# Reading a minibinder interface on TamA

The binder covers a largely hydrophobic patch of β-strands on bacterial TamA, an autotransporter assembly protein. Bordering loops offer exposed backbone and a few charges. The 67-residue minibinder lays two helices across this surface.

Target sequence: LGGLYPVGKWVFKARTELGGVVTPDFNSLPKSLRFFAGGDQSVRGYAYQSLGPIDSTGQVIGGQYLFTASAEVMHPVYGRDWWGAAFVDTGNAFDALSAIDLNTGAGIGIRWRSPVGMVRVDVAYPFDGNQRTPRLHLGIGTAF

Starting binder: NILLERILDALKKRQKKLEKKLEEVKKRREEGDDEEDEILEALLKFALAVLKVQIKIVEAALAKEEN

The predicted pose of the binder on its target:
């Protein structure tokens, strides 16, 4: 679920995801059917599928539920094809609704409307965890 | 609606944590001139503004659900 809202030369973008899986035996569910957070299309500043419930060894095993929310503002920086962006992403995957814990990343980026699609280059900082290490996110799509 | 209430609680906890981080960065900037901390302060202020809007949206959704 998401939307774009232009105001003059400014473009605002919002996105949210809610998900859940109900099964009698969640531990038998393949990882490909579980929810993870982190990465370019989820919570930027965090590695792809790096957020979610972990097992006793520290490996991320995925969760029953997902919540992410994203806000982004964009403005032209050169001509009609180059845009600057600033964004905030927050979210996580989890097994219990009573223990929702969110992770937040924020950053800036460039959007290039190219002949092959919208090219995105983002640098995002994770506000959670012990490291203040920016992460580079790259993408190509049909829209902002 | 228990899901929205839990999300709201998580967002409010997130707000308090980011506010604490912002104060820590502001204090570090008073002690030094670090270009990284200047950028970090700006990003934290932006994130908090967005988060306050998100909290307002969820609060409005909860009020609507009570009817």

All structures and binding outcomes here come from computation, not measurement. Each design edits the baseline, the best binder so far. Edited residues always belong to the binder.

## Design 1

What happens when Leu18 goes to Trp and Ala47 to Phe?

Prediction: Binding is much weaker. In the baseline, Leu18 rests on target Phe127 and Ala47 on target Val88. The edited binder has no reliable placement, perhaps because the rings crowd these contacts.

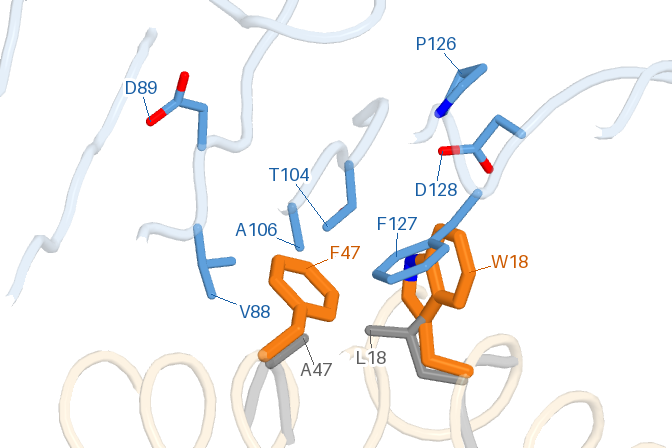
Ala47 to Phe and Leu18 to Trp, overlaid on the baseline pose near target Val88 and Phe127, with old side chains gray, new ones orange and target residues blue. Dashes in these pictures mark polar contacts in a single prediction; the text counts only contacts that most of the models share.

## Design 2

How do Leu3 to Val, Lys17 to Asn and Phe46 to Leu fare?

Prediction: Affinity is lower, and the pose is uncertain. Leu3 only grazes the target, but Lys17 forms a salt bridge with target Asp128, and Phe46 covers target Val73, Ala86, Phe87 and Val88. Losing the charge or the broad ring could explain it.

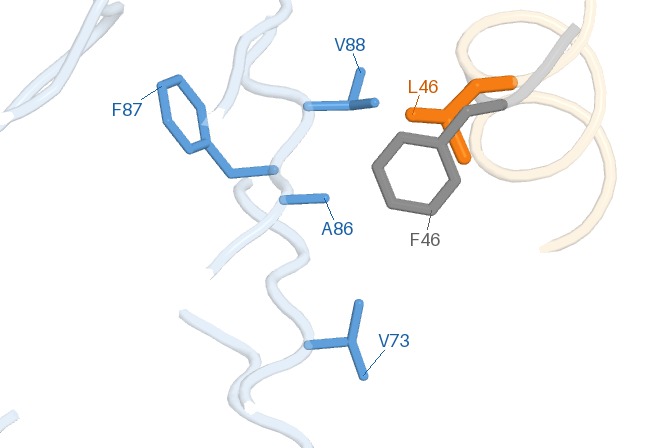
Phe46 to Leu beside target Val73, Ala86, Phe87 and Val88.

## Design 3

What if Phe46 to Leu comes with Lys17 to Glu and Leu18 to Val?

Prediction: The complex is strongly destabilized. No dependable pose emerges, but Glu17 could repel target Asp128, and the shorter Val18 may fall short of target Phe127.

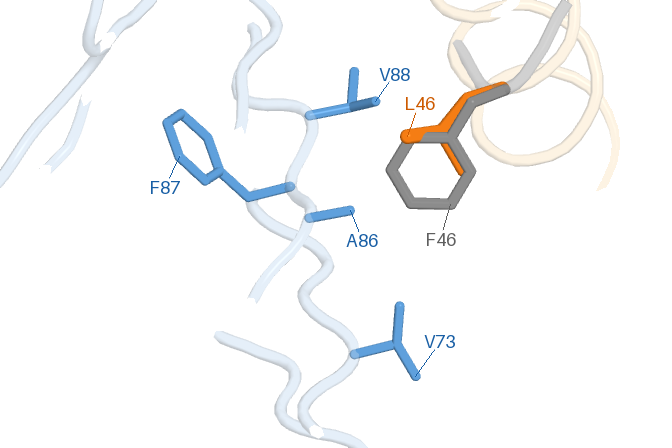
Phe46 to Leu amid target Val73 and Ala86 through Val88.

## Design 4

What follows from Leu3 to Phe, Leu18 to Ala and Phe46 to His?

Prediction: Affinity falls sharply, with the placement unresolved. Ala18 offers target Phe127 little surface, and His46 brings polarity to a site of hydrophobic packing. Either may contribute.

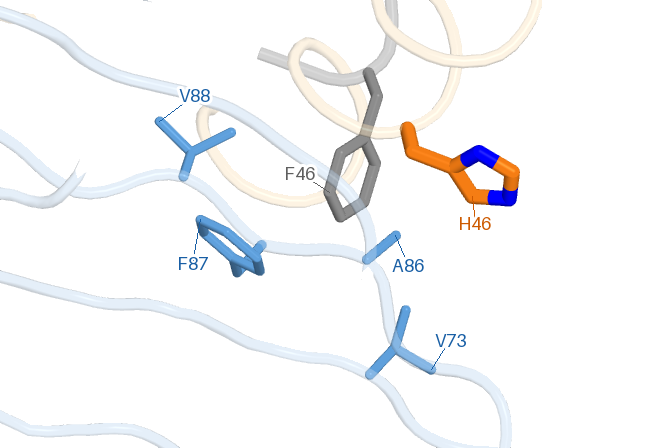
Phe46 to His near target Val73, Phe87 and Val88.

## Design 5

How does the binder respond to Arg6 to Asn and Val50 to Met?

Prediction: It binds more weakly. Arg6 lies along target Leu97, Ser98 and Ile100, while Val50 sits against target Ala71 and Val88. Methionine may be too long there, though the new pose is too uncertain to tell.

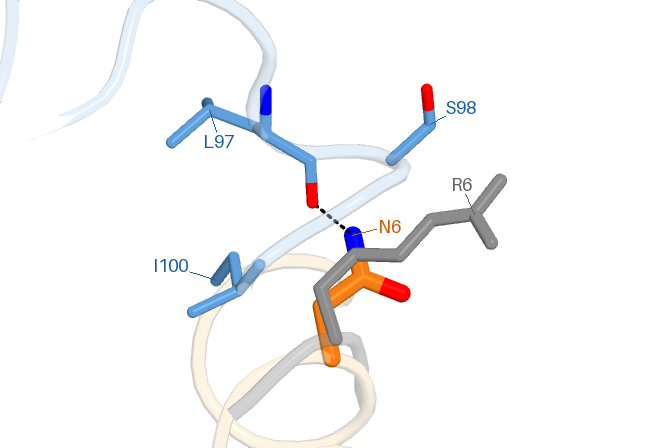
Arg6 to Asn beside target Leu97, Ser98 and Ile100.

## Design 6

What about Leu3 to Gly, Arg6 to Gln and Phe46 to Tyr?

Prediction: These edits destabilize the complex, leaving its arrangement unclear. Glycine can loosen a helix, Gln6 removes a charge beside the target loop, and Tyr46 adds a hydroxyl to a nonpolar site.

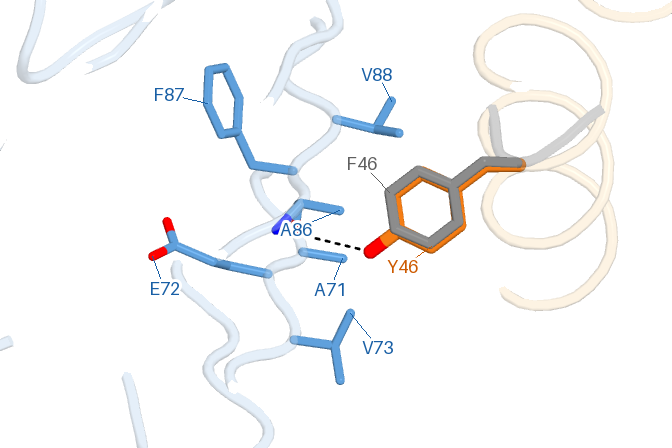
Phe46 to Tyr near target Ala71, Val73 and Val88.

## Design 7

Where do Arg14 to Trp and Leu18 to Thr lead?

Prediction: Binding is far weaker, with no trustworthy pose. Arg14 hydrogen-bonds to target Thr104 and the backbone of target Leu102, and pairs with target Asp128. Tryptophan cannot reproduce that network, and Thr18 offers less hydrophobic surface.

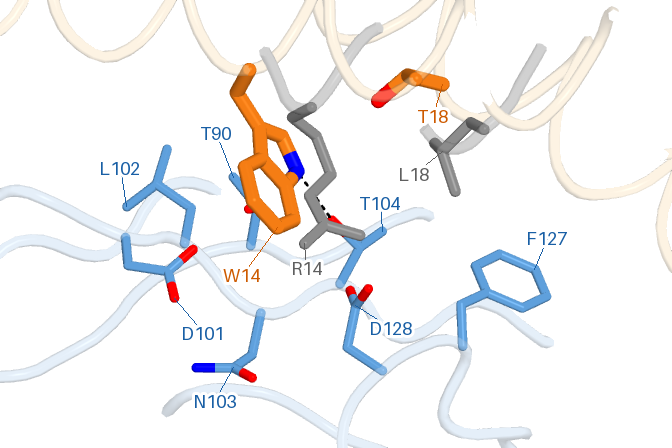
Arg14 to Trp and Leu18 to Thr near target Leu102, Thr104, Phe127 and Asp128.

## Design 8

What do Lys13 to Arg and Gln54 to Phe do?

Prediction: Binding is stronger. Lys13 has no lasting contact, whereas Arg13 hydrogen-bonds to the backbone of target Ile100. Gln54 only brushes the strands, whereas Phe54 packs against target Ala69, Ser70, Ala71 and Thr90, whose small side chains probably leave room for a ring. Either edit may help, and both enter the baseline.

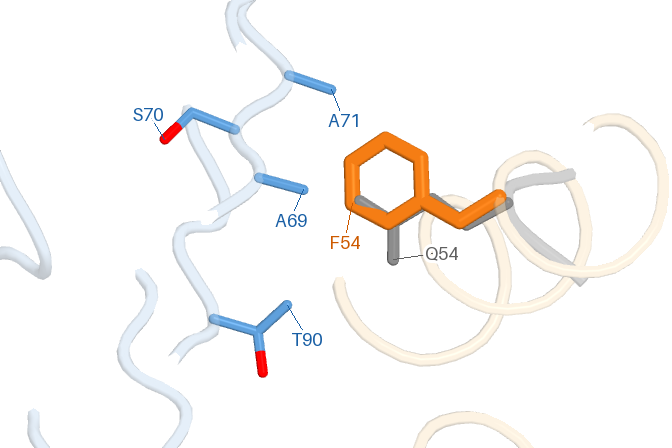
Gln54 to Phe over target Ala69, Ser70, Ala71 and Thr90.

## Design 9

What is the effect of Ala10 to Trp and Val50 to Tyr?

Prediction: Affinity is much lower, and the pose becomes unreliable. Ala10 nestles against target Ile100 and Leu102, and Val50 against target Ala71 and Val88. These compact residues already reach the target, so rings may force the helices away.

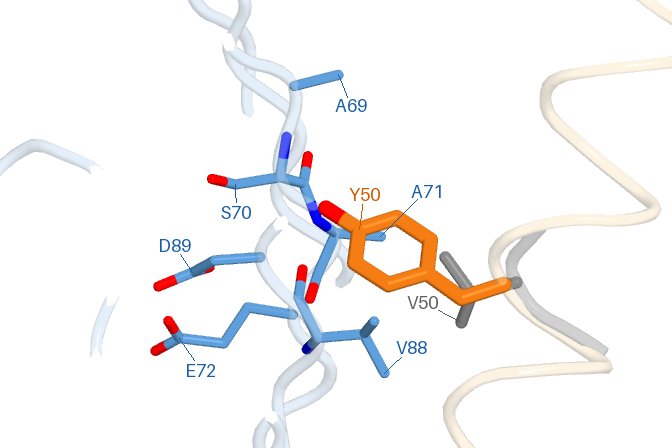
Val50 to Tyr, overlaid on the baseline pose near target Ala71 and Val88.

## Design 10

How do Arg6 to Glu, Lys17 to Glu and Leu44 to Ile compare with the baseline?

Prediction: They weaken binding. Glu6 keeps the contacts with target Leu97 and Ser98, and Ile44 still meets target Phe127. However, Lys17's salt bridge, to target Asp101 in this baseline, disappears, and Glu17 sits near target Asp128. Repulsion is a plausible cause.

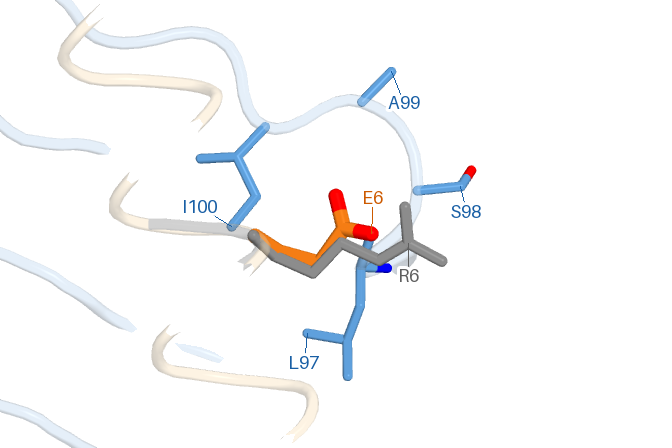
Arg6 to Glu beside target Leu97, Ser98 and Ile100.

## Design 11

What comes of Leu11 to Val and Leu43 to Ala?

Prediction: The complex is greatly destabilized, with no settled pose. Leu11 touches target Leu102, and Leu43 touches target Ala106 and Phe127. Shortening both probably leaves gaps under the two helices.

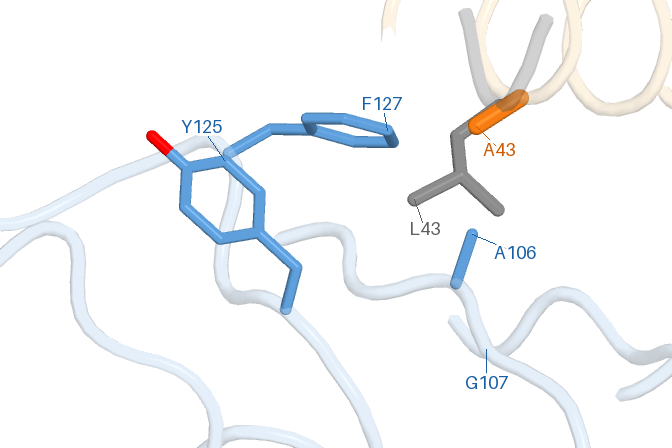
Leu43 to Ala near target Ala106, Tyr125 and Phe127.

## Design 12

And Leu43 to Asp with Leu44 to Ile?

Prediction: Binding weakens greatly. Both leucines contact target Phe127, and the new placement is uncertain. Ile44 keeps its contact in design 10, so suspicion falls on Asp43, a charge on a hydrophobic surface.

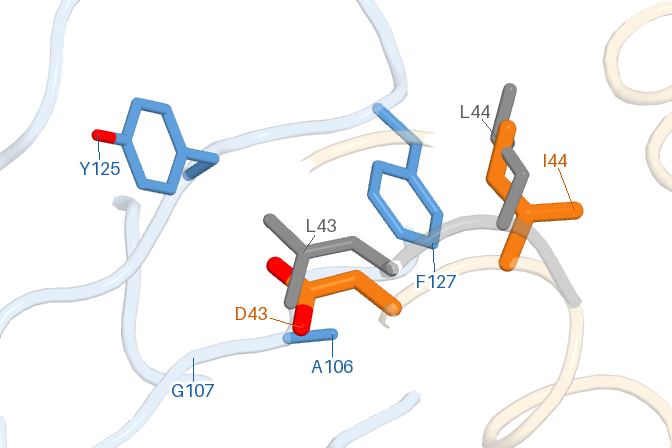
Leu43 to Asp and Leu44 to Ile near target Ala106 and Phe127.

## Design 13

What results from Leu11 to Tyr and Lys17 to His?

Prediction: Affinity drops steeply, and no clear pose remains. Tyrosine may be too bulky beside target Leu102, while mostly neutral histidine is a poor substitute in the salt bridge to target Asp101.

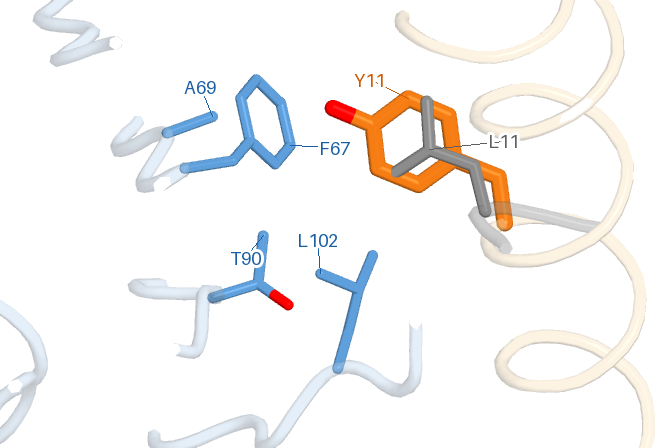
Leu11 to Tyr near target Phe67 and Leu102.

## Design 14

What if Arg6 goes to Leu, Leu11 to His and Arg14 to Gly?

Prediction: Binding is much weaker. Leu6 retains target Leu97 but not Ser98, and His11 touches target Phe67 as well as Leu102. Gly14 loses arginine's hydrogen bond and salt bridge, a likely cost. Binder Val50 and Phe54 also lose some strand packing.

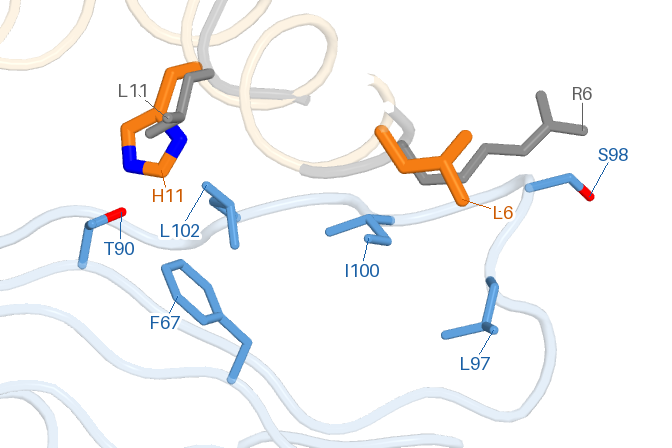
Arg6 to Leu and Leu11 to His near target Phe67, Leu97 and Leu102.

## Design 15

How does Ile7 to Phe with Arg14 to Lys turn out?

Prediction: Affinity is lower. Phe7 keeps target Phe67 and adds Ile100, while Lys14 preserves the bonds to target Leu102 and Asp128. Yet binder Leu11 loses target Leu102, and binder Phe54 loses target Ala69 and Ser70, suggesting that the helices shift.

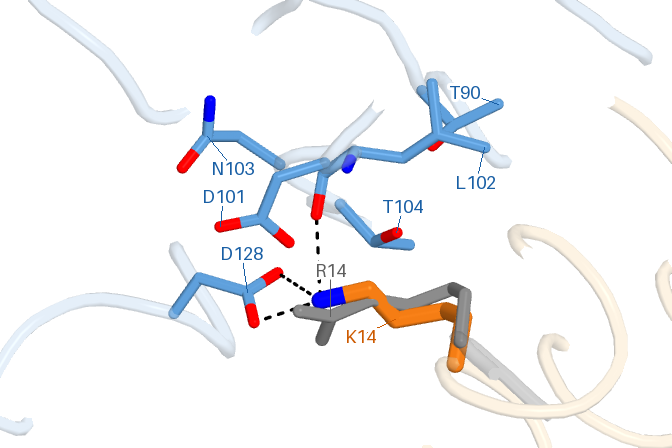
Arg14 to Lys near target Leu102 and Asp128.

## Design 16

What changes with Ala42 to Phe and Leu51 to His?

Prediction: The pair stabilizes the complex. Leu51 only skims target Thr90, whereas His51 hydrogen-bonds to it and packs against it and target Thr104. A polar ring plausibly suits these hydroxyl-bearing neighbors. Position 42 has no steady contact before or after, and binder Arg6 gains hydrogen bonds to the target's loop backbone. Both edits carry forward.

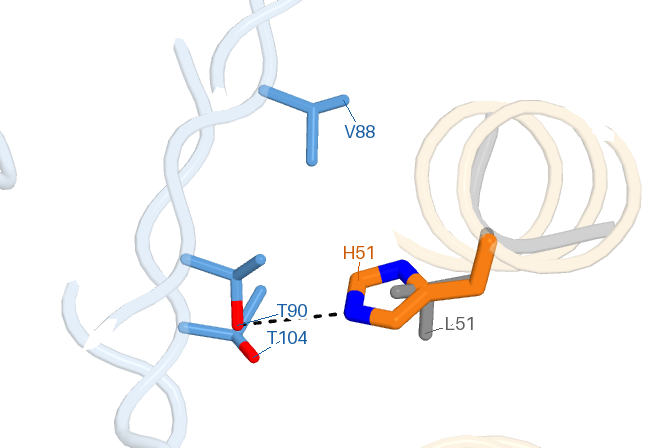
Leu51 to His near target Val88, Thr90 and Thr104.

## Design 17

What do Arg6 to Asn, Lys21 to Arg and Ile39 to Leu bring?

Prediction: Affinity is higher. Asn6 trades arginine's backbone hydrogen bonds for one to target Leu97. Arg21 keeps the backbone bond to target Phe127 and adds packing on target Arg132, despite their like charges. Leu39 reaches target Ile108, where Ile39 has no steady contact. Binder Arg14 also takes over the salt bridge to target Asp101 from Lys17.

All three edits join the baseline, with their individual effects unresolved. Asn6 also appears in design 5, hinting that Met50 is the liability there.

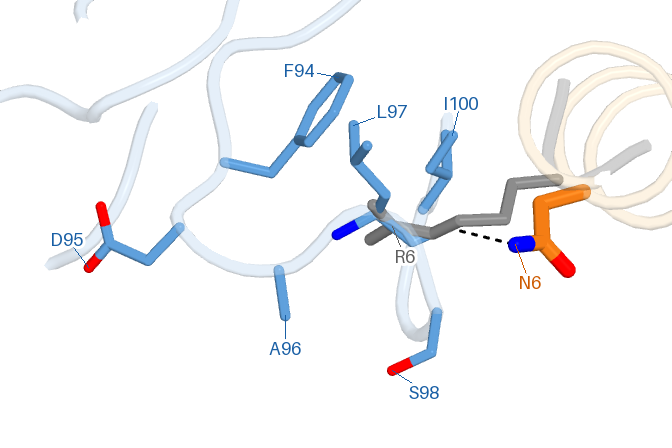
Arg6 to Asn along the target loop from Phe94 to Ile100.

## Design 18

What happens with Leu11 to Ala and Arg21 to Leu?

Prediction: Binding is weaker. Ala11 hardly reaches target Leu102. Leu21 still touches target Phe127 but cannot hydrogen-bond to its backbone, and binder Leu40 and Leu43 lose contact with it. These losses seem to outweigh removing the like charge near target Arg132.

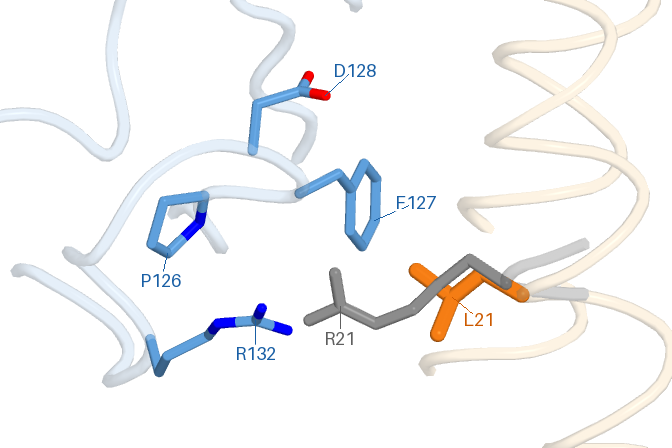
Arg21 to Leu near target Phe127 and Arg132.

## What TamA asks of a binder

Design 17 is the best overall, with a confidently modelled interface and much stronger predicted binding than the start.

Final binder: NILLENILDALKRRQKKLEKRLEEVKKRREEGDDEEDELLEFLLKFALAVHKVFIKIVEAALAKEEN

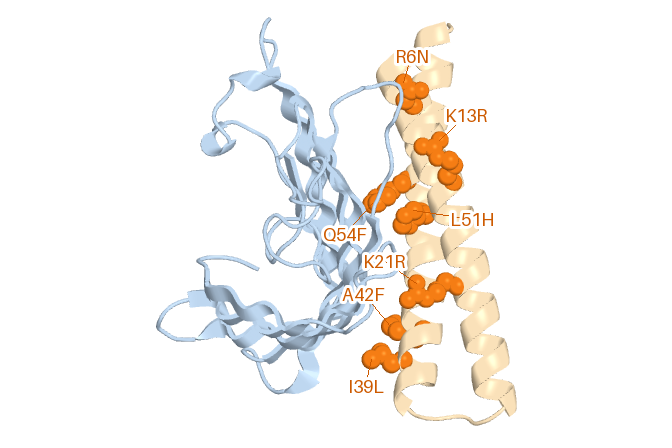
The final complex, with TamA pale blue, the binder pale orange and side chains that differ from the start as orange spheres.

The predictions favor a hydrophobic core matched to the available space. Binder leucines 18, 40, 43 and 44 surround target Phe127, Leu11 meets target Leu102, and Leu39 reaches target Ile108. Phenylalanines 46 and 54 cover the strands, and Phe42 touches target Ala86 in the final model. Positions 10, 47 and 50 appear to need compact side chains.

Around that core, the models favor hydrogen-bond donors: Asn6, Arg13 and Arg21 for the target's loop backbone, and His51 for its threonines, with Thr104 the final partner. Binder Arg14 bridges target Asp101 and Asp128.

They disfavor rings at the compact positions, shortened or polar replacements for core leucines and Phe46, an acid at 17, and loss of Arg14. Because every design combines edits, these preferences remain inferences.